# Designing a minibinder for a Pseudonocardiaceae zinc finger protein

The target is a DNA-binding phage zinc finger domain-containing protein from Pseudonocardiaceae, possibly just one domain of it.

Target sequence: MTPRQREEYRLSTYAEREQLREIAQTVPCPEPPLGCGRPADEPCVNRIGEPLKHMDHTSRLRRAQAAKDPS

Starting binder sequence: SNESKLSKEQLLEVIRNIIEEIMQILKDKGEFKKAAKVKQIFNETVELAKKTDNKKEIFSFMIKSVAKYIPKKMLKALLDLFPQLFNQ

The two are predicted to dock like this:
Amino acid sequence: MTPRQREEYRLSTYAEREQLREIAQTVPCPEPPLGCGRPADEPCVNRIGEPLKHMDHTSRLRRAQAAKDPS
Amino acid sequence: SNESKLSKEQLLEVIRNIIEEIMQILKDKGEFKKAAKVKQIFNETVELAKKTDNKKEIFSFMIKSVAKYIPKKMLKALLDLFPQLFNQ
């Protein structure tokens, strides 16, 4: 299983999705079009402005994870 | 270059975000079979991206493929996004 496949498997579990969403929300989402531009502590929105209920954008999570491991 | 400021990798990241949004809408409605089809469309889009560098072709394929699984408002939003990605 590739590292990307492993991460996708982790995102499919309920508990890990909630934890990853909390991590993602420590940072703002990347600006459009790469993300939705929502500020920290607020959920991502879809293309018609509705909040995402389960997971935030993967691009936001990657930003948050990079901020935690900067070295 | 003159088609988009985004790299192919960045374009696929935009597409992943759109696919994830669509899948969550479908799952919220209990349409899990359709959500699985939309995931498959993402995989097909990634495979297409391996065969071409034409970013407009890649994005158009994604839009055409998901069109029947999404609300009209979402389709309009994707069509409006197209010129923003490929302005000029």

All structures and effects described here come from computation, not from laboratory measurement.

## Binder helices 1 and 4

Trial 1, N17M+A77V, is predicted to impair binding. On binder helix 1, N17 hydrogen bonds to target S59 and the backbone of target L34. Methionine rests against target L34, G35 and H57 but makes neither bond. On helix 4, A77 sits against target R47, which valine only grazes. The missing hydrogen bonds are a plausible cause, though either swap could contribute.

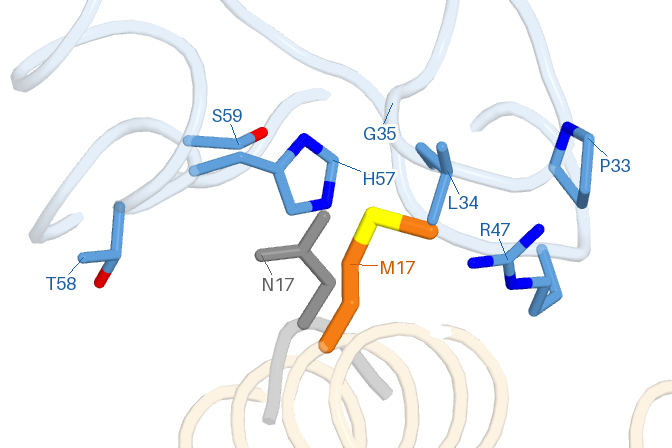
N17M near target L34, H57 and S59, with the old side chain gray, the new one orange and target residues blue. Here and below, any dashes link polar atoms that lie close in one sampled model; the discussion ignores those that don't recur across predictions.

In trial 2, E3D+Q24N leaves predicted binding about the same. Binder position 3 lies in a loop with no lasting target contact. On helix 1, Q24 hydrogen bonds to the backbone of target H54 and M55, whereas the shorter asparagine bonds to the backbone of target K53 and touches L52. The exchange appears roughly even, and neither swap is kept.

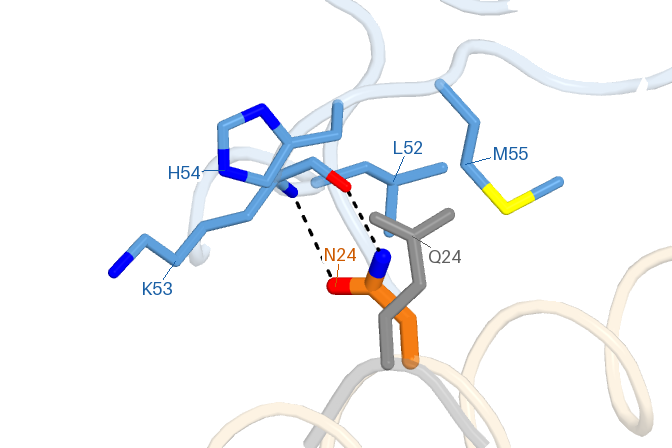
Q24N beside target L52, K53, H54 and M55.

Trial 3, Q24R+A77T, brings a large predicted loss. The variant cannot be placed reliably on the target, so its contacts are unknown. Arginine adds length and positive charge where Q24 meets target H54, and threonine adds a branch beside target R47. Both branched replacements for A77 accompany losses, hinting at limited room, but neither is tested alone.

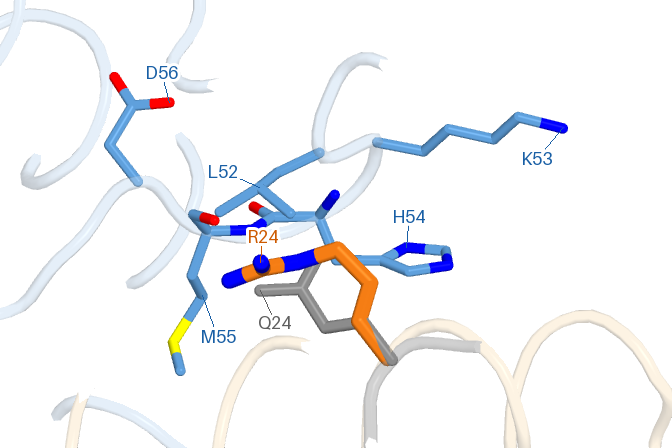
Q24R laid onto the earlier design's pose, near target K53, H54 and M55.

With L6I+E20K in trial 4, predicted binding is sharply reduced. In the starting binder, loop residue L6 touches target P33, and E20 on helix 1 hydrogen bonds to target T58. Lysine reverses the charge and cannot accept hydrogen bonds. That may matter, but the variant yields no dependable bound structure to confirm it.

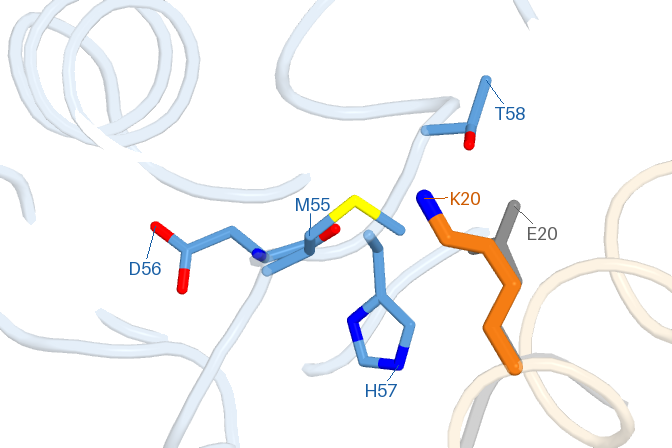
E20K superimposed on the earlier design's pose, near target D56, H57 and T58.

Trial 5, I18Y+E20Q, is predicted to destabilize the complex greatly. I18 on binder helix 1 lies against target R47, where a tyrosine ring may be too bulky. Glutamine removes the charge of E20 but could in principle still bond to target T58. How this variant docks is uncertain, so crowding is only a guess.

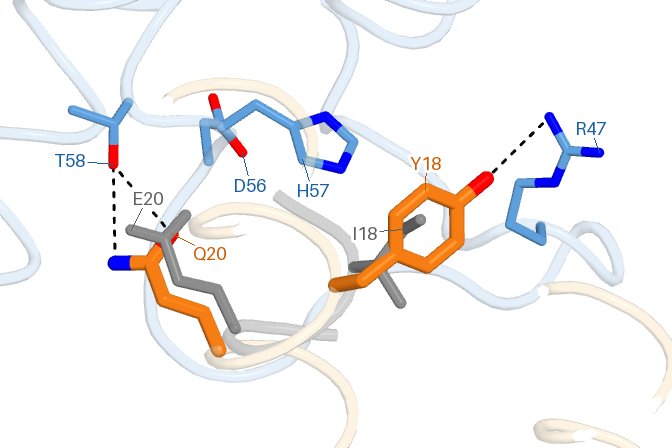
I18Y and E20Q with target R47, D56, H57 and T58.

K39R+L78H, in trial 6, gives a large predicted loss. K39 on binder helix 2 has no persistent target contact, and L78 on helix 4 only brushes target R47. These contacts do not explain the result, and the variant has no trustworthy placement. Histidine in place of leucine might disturb the binder's own packing.

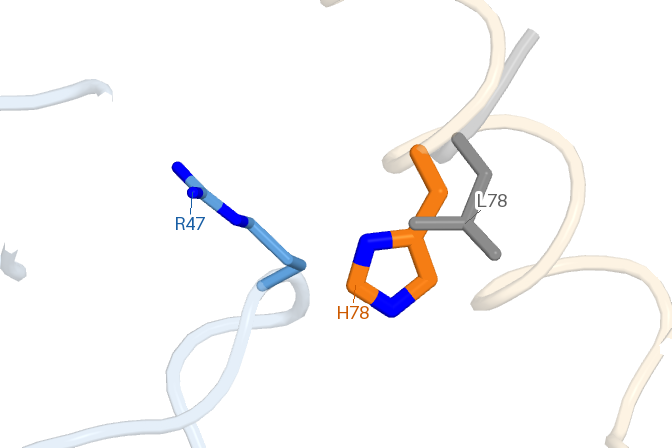
L78H near target R47.

## Helix 1 along the target's N46 to H57 stretch

Trial 7, E21Q+Q24D, is predicted to impair binding severely. On binder helix 1, E21 forms a salt bridge with target R47 and hydrogen bonds to the R47 backbone and to target H57. Glutamine keeps the shape but lacks the charge needed for a salt bridge. Aspartate at binder position 24 is shorter than glutamine and cannot donate hydrogen bonds to the target backbone. No clear binding mode emerges, and either swap may be responsible.

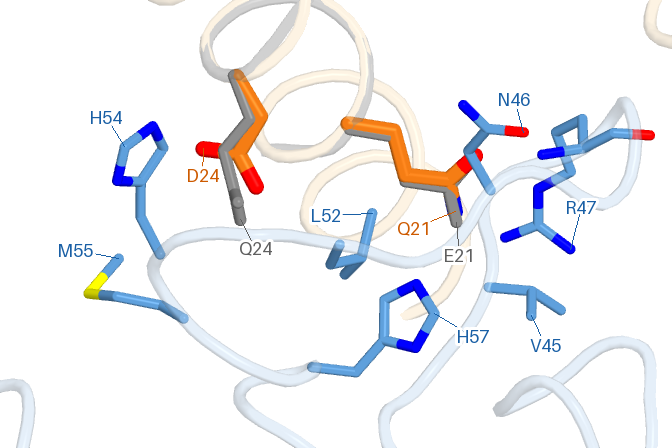
E21Q and Q24D laid onto the earlier design's pose, with target R47, H54 and H57.

In trial 8, Q10R+E21H greatly reduces predicted binding. Q10, early in binder helix 1, leans on target L34, and arginine adds a positive charge there. Histidine removes the acid facing target R47. The new contacts cannot be assigned, but both replacements for E21 accompany large losses, suggesting that its carboxylate matters.

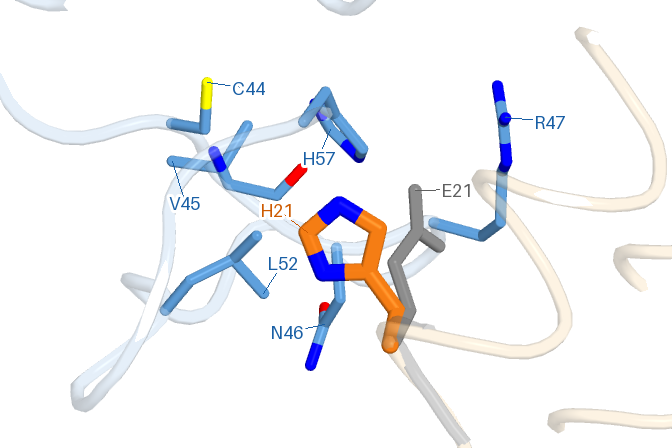
E21H superimposed on the earlier design's pose, near target N46, R47 and H57.

Trial 9, I18D+Q24V, is predicted to improve binding. Binder D18 still lies against target R47 and adds a salt bridge that isoleucine cannot make. V24 gives up glutamine's backbone hydrogen bonds but stays against target H54. Elsewhere, binder E21 gains a hydrogen bond to target N46, and E13 gains one to the target S59 backbone, while N17 loses its bond to S59. The new charge pair is a likely contributor, although it is not isolated. Both swaps are carried forward in the best design so far.

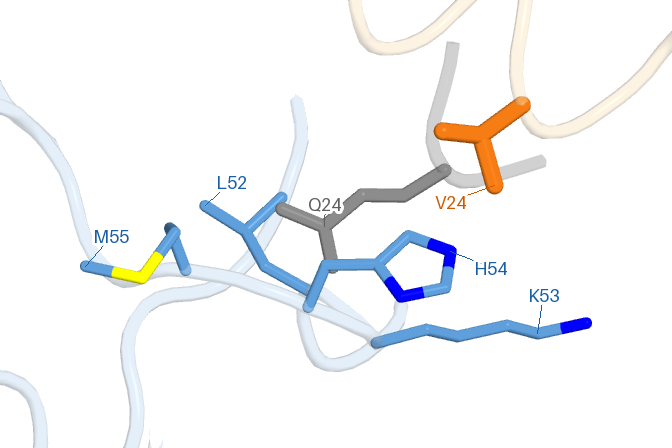
Q24V beside target L52, K53, H54 and M55.

## The ends and flank of helix 1

After Q10V+E20W in trial 10, predicted binding is essentially unchanged. In the best design so far, binder Q10 only skims target L34, and valine does likewise. E20 no longer holds target T58, and tryptophan finds no regular partner either, which may explain why so large a change is tolerated. The swaps are dropped.

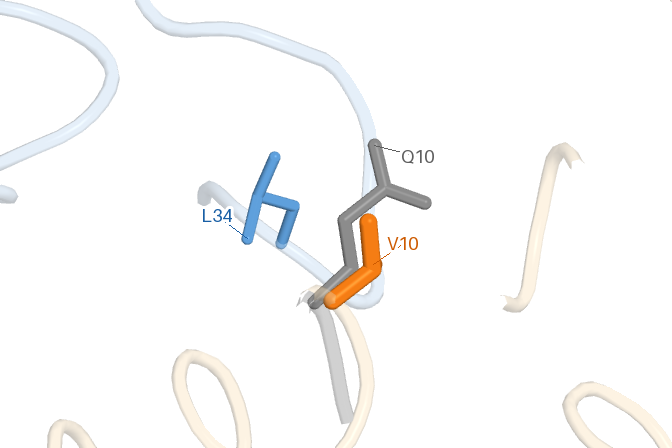
Q10V next to target L34.

Trial 11, K27D+P83N, produces neither a clear predicted gain nor a loss. On binder helix 1, K27 has no stable partner, whereas aspartate forms a salt bridge with target R10 and a hydrogen bond with target Y14. Position 83 on helix 4 stays out of contact. New polar contacts at the rim may do little more than repay the cost of displacing water. Neither swap is retained.

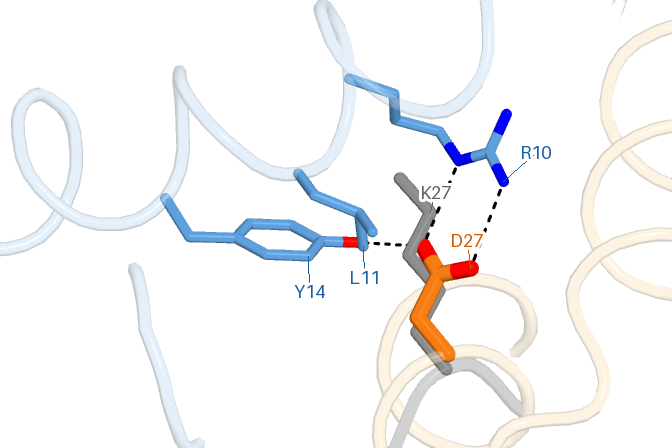
K27D with target R10, L11 and Y14, the old binder laid onto the new pose.

R16E+N17W, in trial 12, is predicted to destabilize the complex. On binder helix 1, glutamate replaces the unengaged R16 and forms salt bridges with target R6 and R10. Tryptophan spreads over target L52 and M55 through T58 and hydrogen bonds to T58, but N17's bond to the target L34 backbone disappears. The added contacts do not account for a loss. As in trial 1, a larger, less polar residue may suit position 17 poorly.

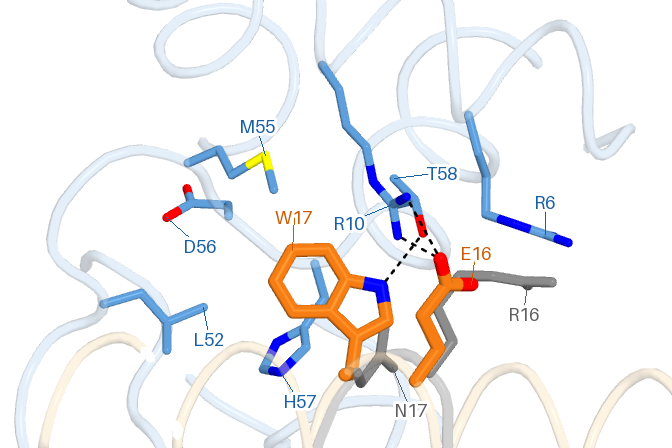
R16E and N17W with target R6, R10, L52, H57 and T58.

In trial 13, Q10E+F32P yields a predicted gain. Binder E10 settles against target L34, which glutamine scarcely reaches. Position 32 on helix 2 makes no lasting target contact before or after, although proline could alter the local backbone. Binder E13 and N17 gain hydrogen bonds to target T58, while some packing is lost, including V14 against target P33. Helix 1 may be seated better, through either swap. Both join the best design so far.

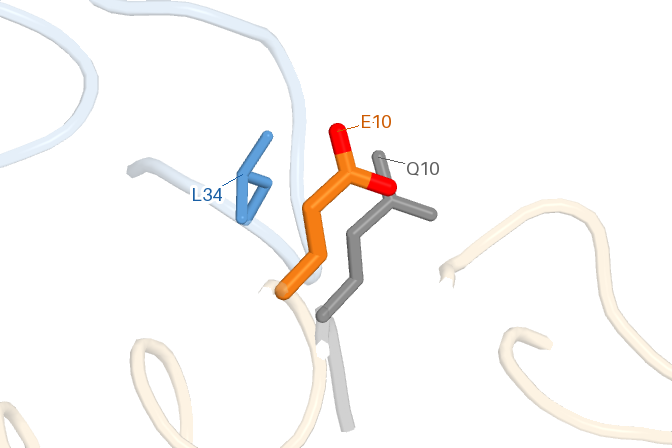
Q10E next to target L34.

## Helices 2 and 4 and the contacts with target P33 and K53

Trial 14, A36E+F82H, reduces predicted binding. Neither binder position, on helices 2 and 4 respectively, engages the target before or after. Yet the hydrogen bonds from binder E13 and N17 to target T58 are lost, as is V24's contact with target H54. The effect is probably indirect, perhaps because polar replacements change how the binder's helices fit together.

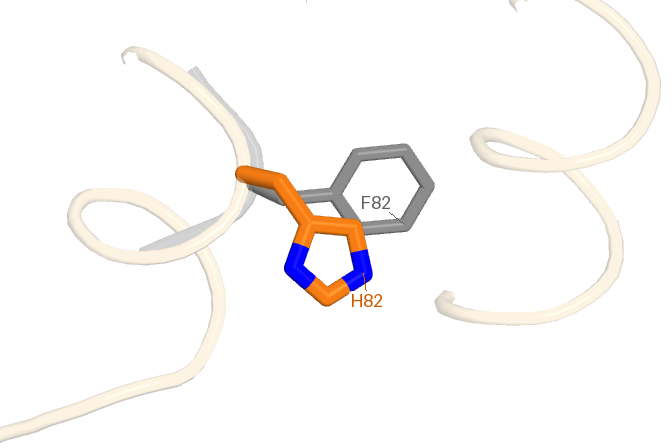
F82H, with no target residue close enough to be drawn.

V14L+L81G, in trial 15, is predicted to impair binding greatly. L81 on binder helix 4 spans target P33 and R47, while glycine retains only a glancing contact with R47 and also tends to weaken helices. On helix 1, V14 touches target L34, but leucine meets P33 instead. Binder E13 and N17 again lose hydrogen bonds to target T58. Removing the L81 side chain is a plausible cause, though V14L may share the blame.

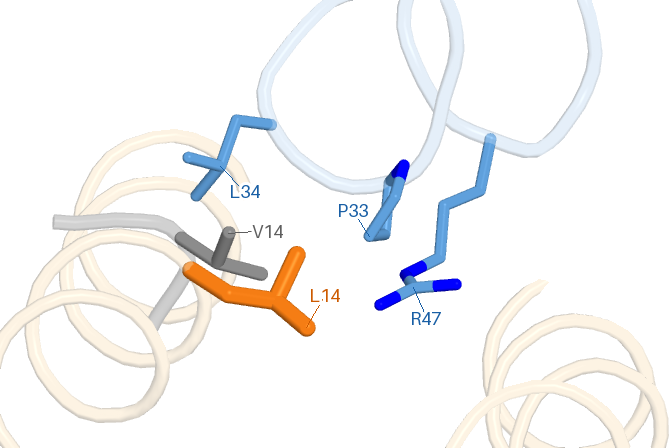
V14L among target P33, L34 and R47.

Trial 16, D28N+Q40R, results in a predicted loss. D28 on binder helix 1 forms a salt bridge with target K53, whereas neutral asparagine holds no steady contact. Position 40 on helix 2 remains unengaged. Binder N17 also loses a hydrogen bond to target T58, and V24 leaves target H54. The result fits a useful role for the negative charge, without separating the swaps.

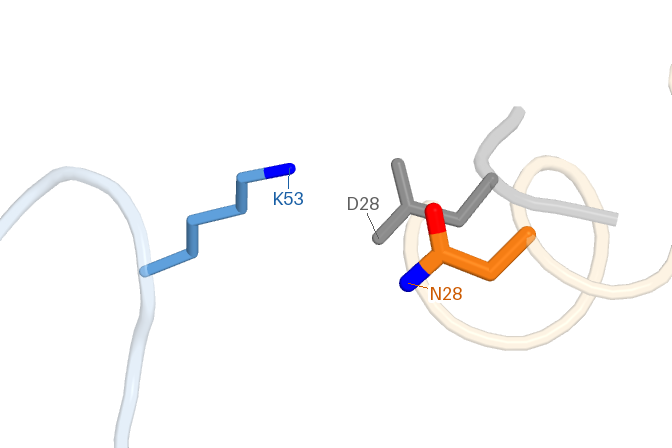
D28N beside target K53.

## What this target wants from a binder

The overall best design comes from trial 13 and carries Q10E+I18D+Q24V+F32P. Its predicted binding is greatly improved over the start.

Final binder sequence: SNESKLSKEELLEVIRNDIEEIMVILKDKGEPKKAAKVKQIFNETVELAKKTDNKKEIFSFMIKSVAKYIPKKMLKALLDLFPQLFNQ

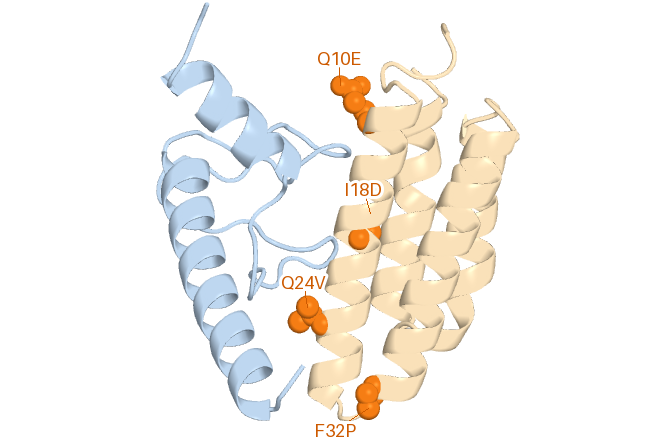
The final complex, with the target pale blue, the binder pale orange and side chains that differ from the start as orange spheres.

The predictions favor an acidic face on binder helix 1, with E13, D18 and D28 paired with target R62, R47 and K53 respectively. They also favor keeping binder E21, which now hydrogen bonds to target N46, and the compact, polar N17, which joins E13 in bonding to target T58.

Packing surrounds these polar contacts. Binder E10 and V14 meet target L34, and V24 meets target H54. Helix 4 supplies nonpolar side chains: M74 against target N46 through I48, the small A77 against R47, L81 across R47 and P33, and L85 on P33.

The predictions disfavor designs with bulky residues at binder positions 17 or 18, no negative charge at 21 or 28, positive charge at 20 or 24, branching at 77, histidine at 78 or 82, or glycine at 81. Because every trial combines swaps, each of these single-position preferences remains an inference.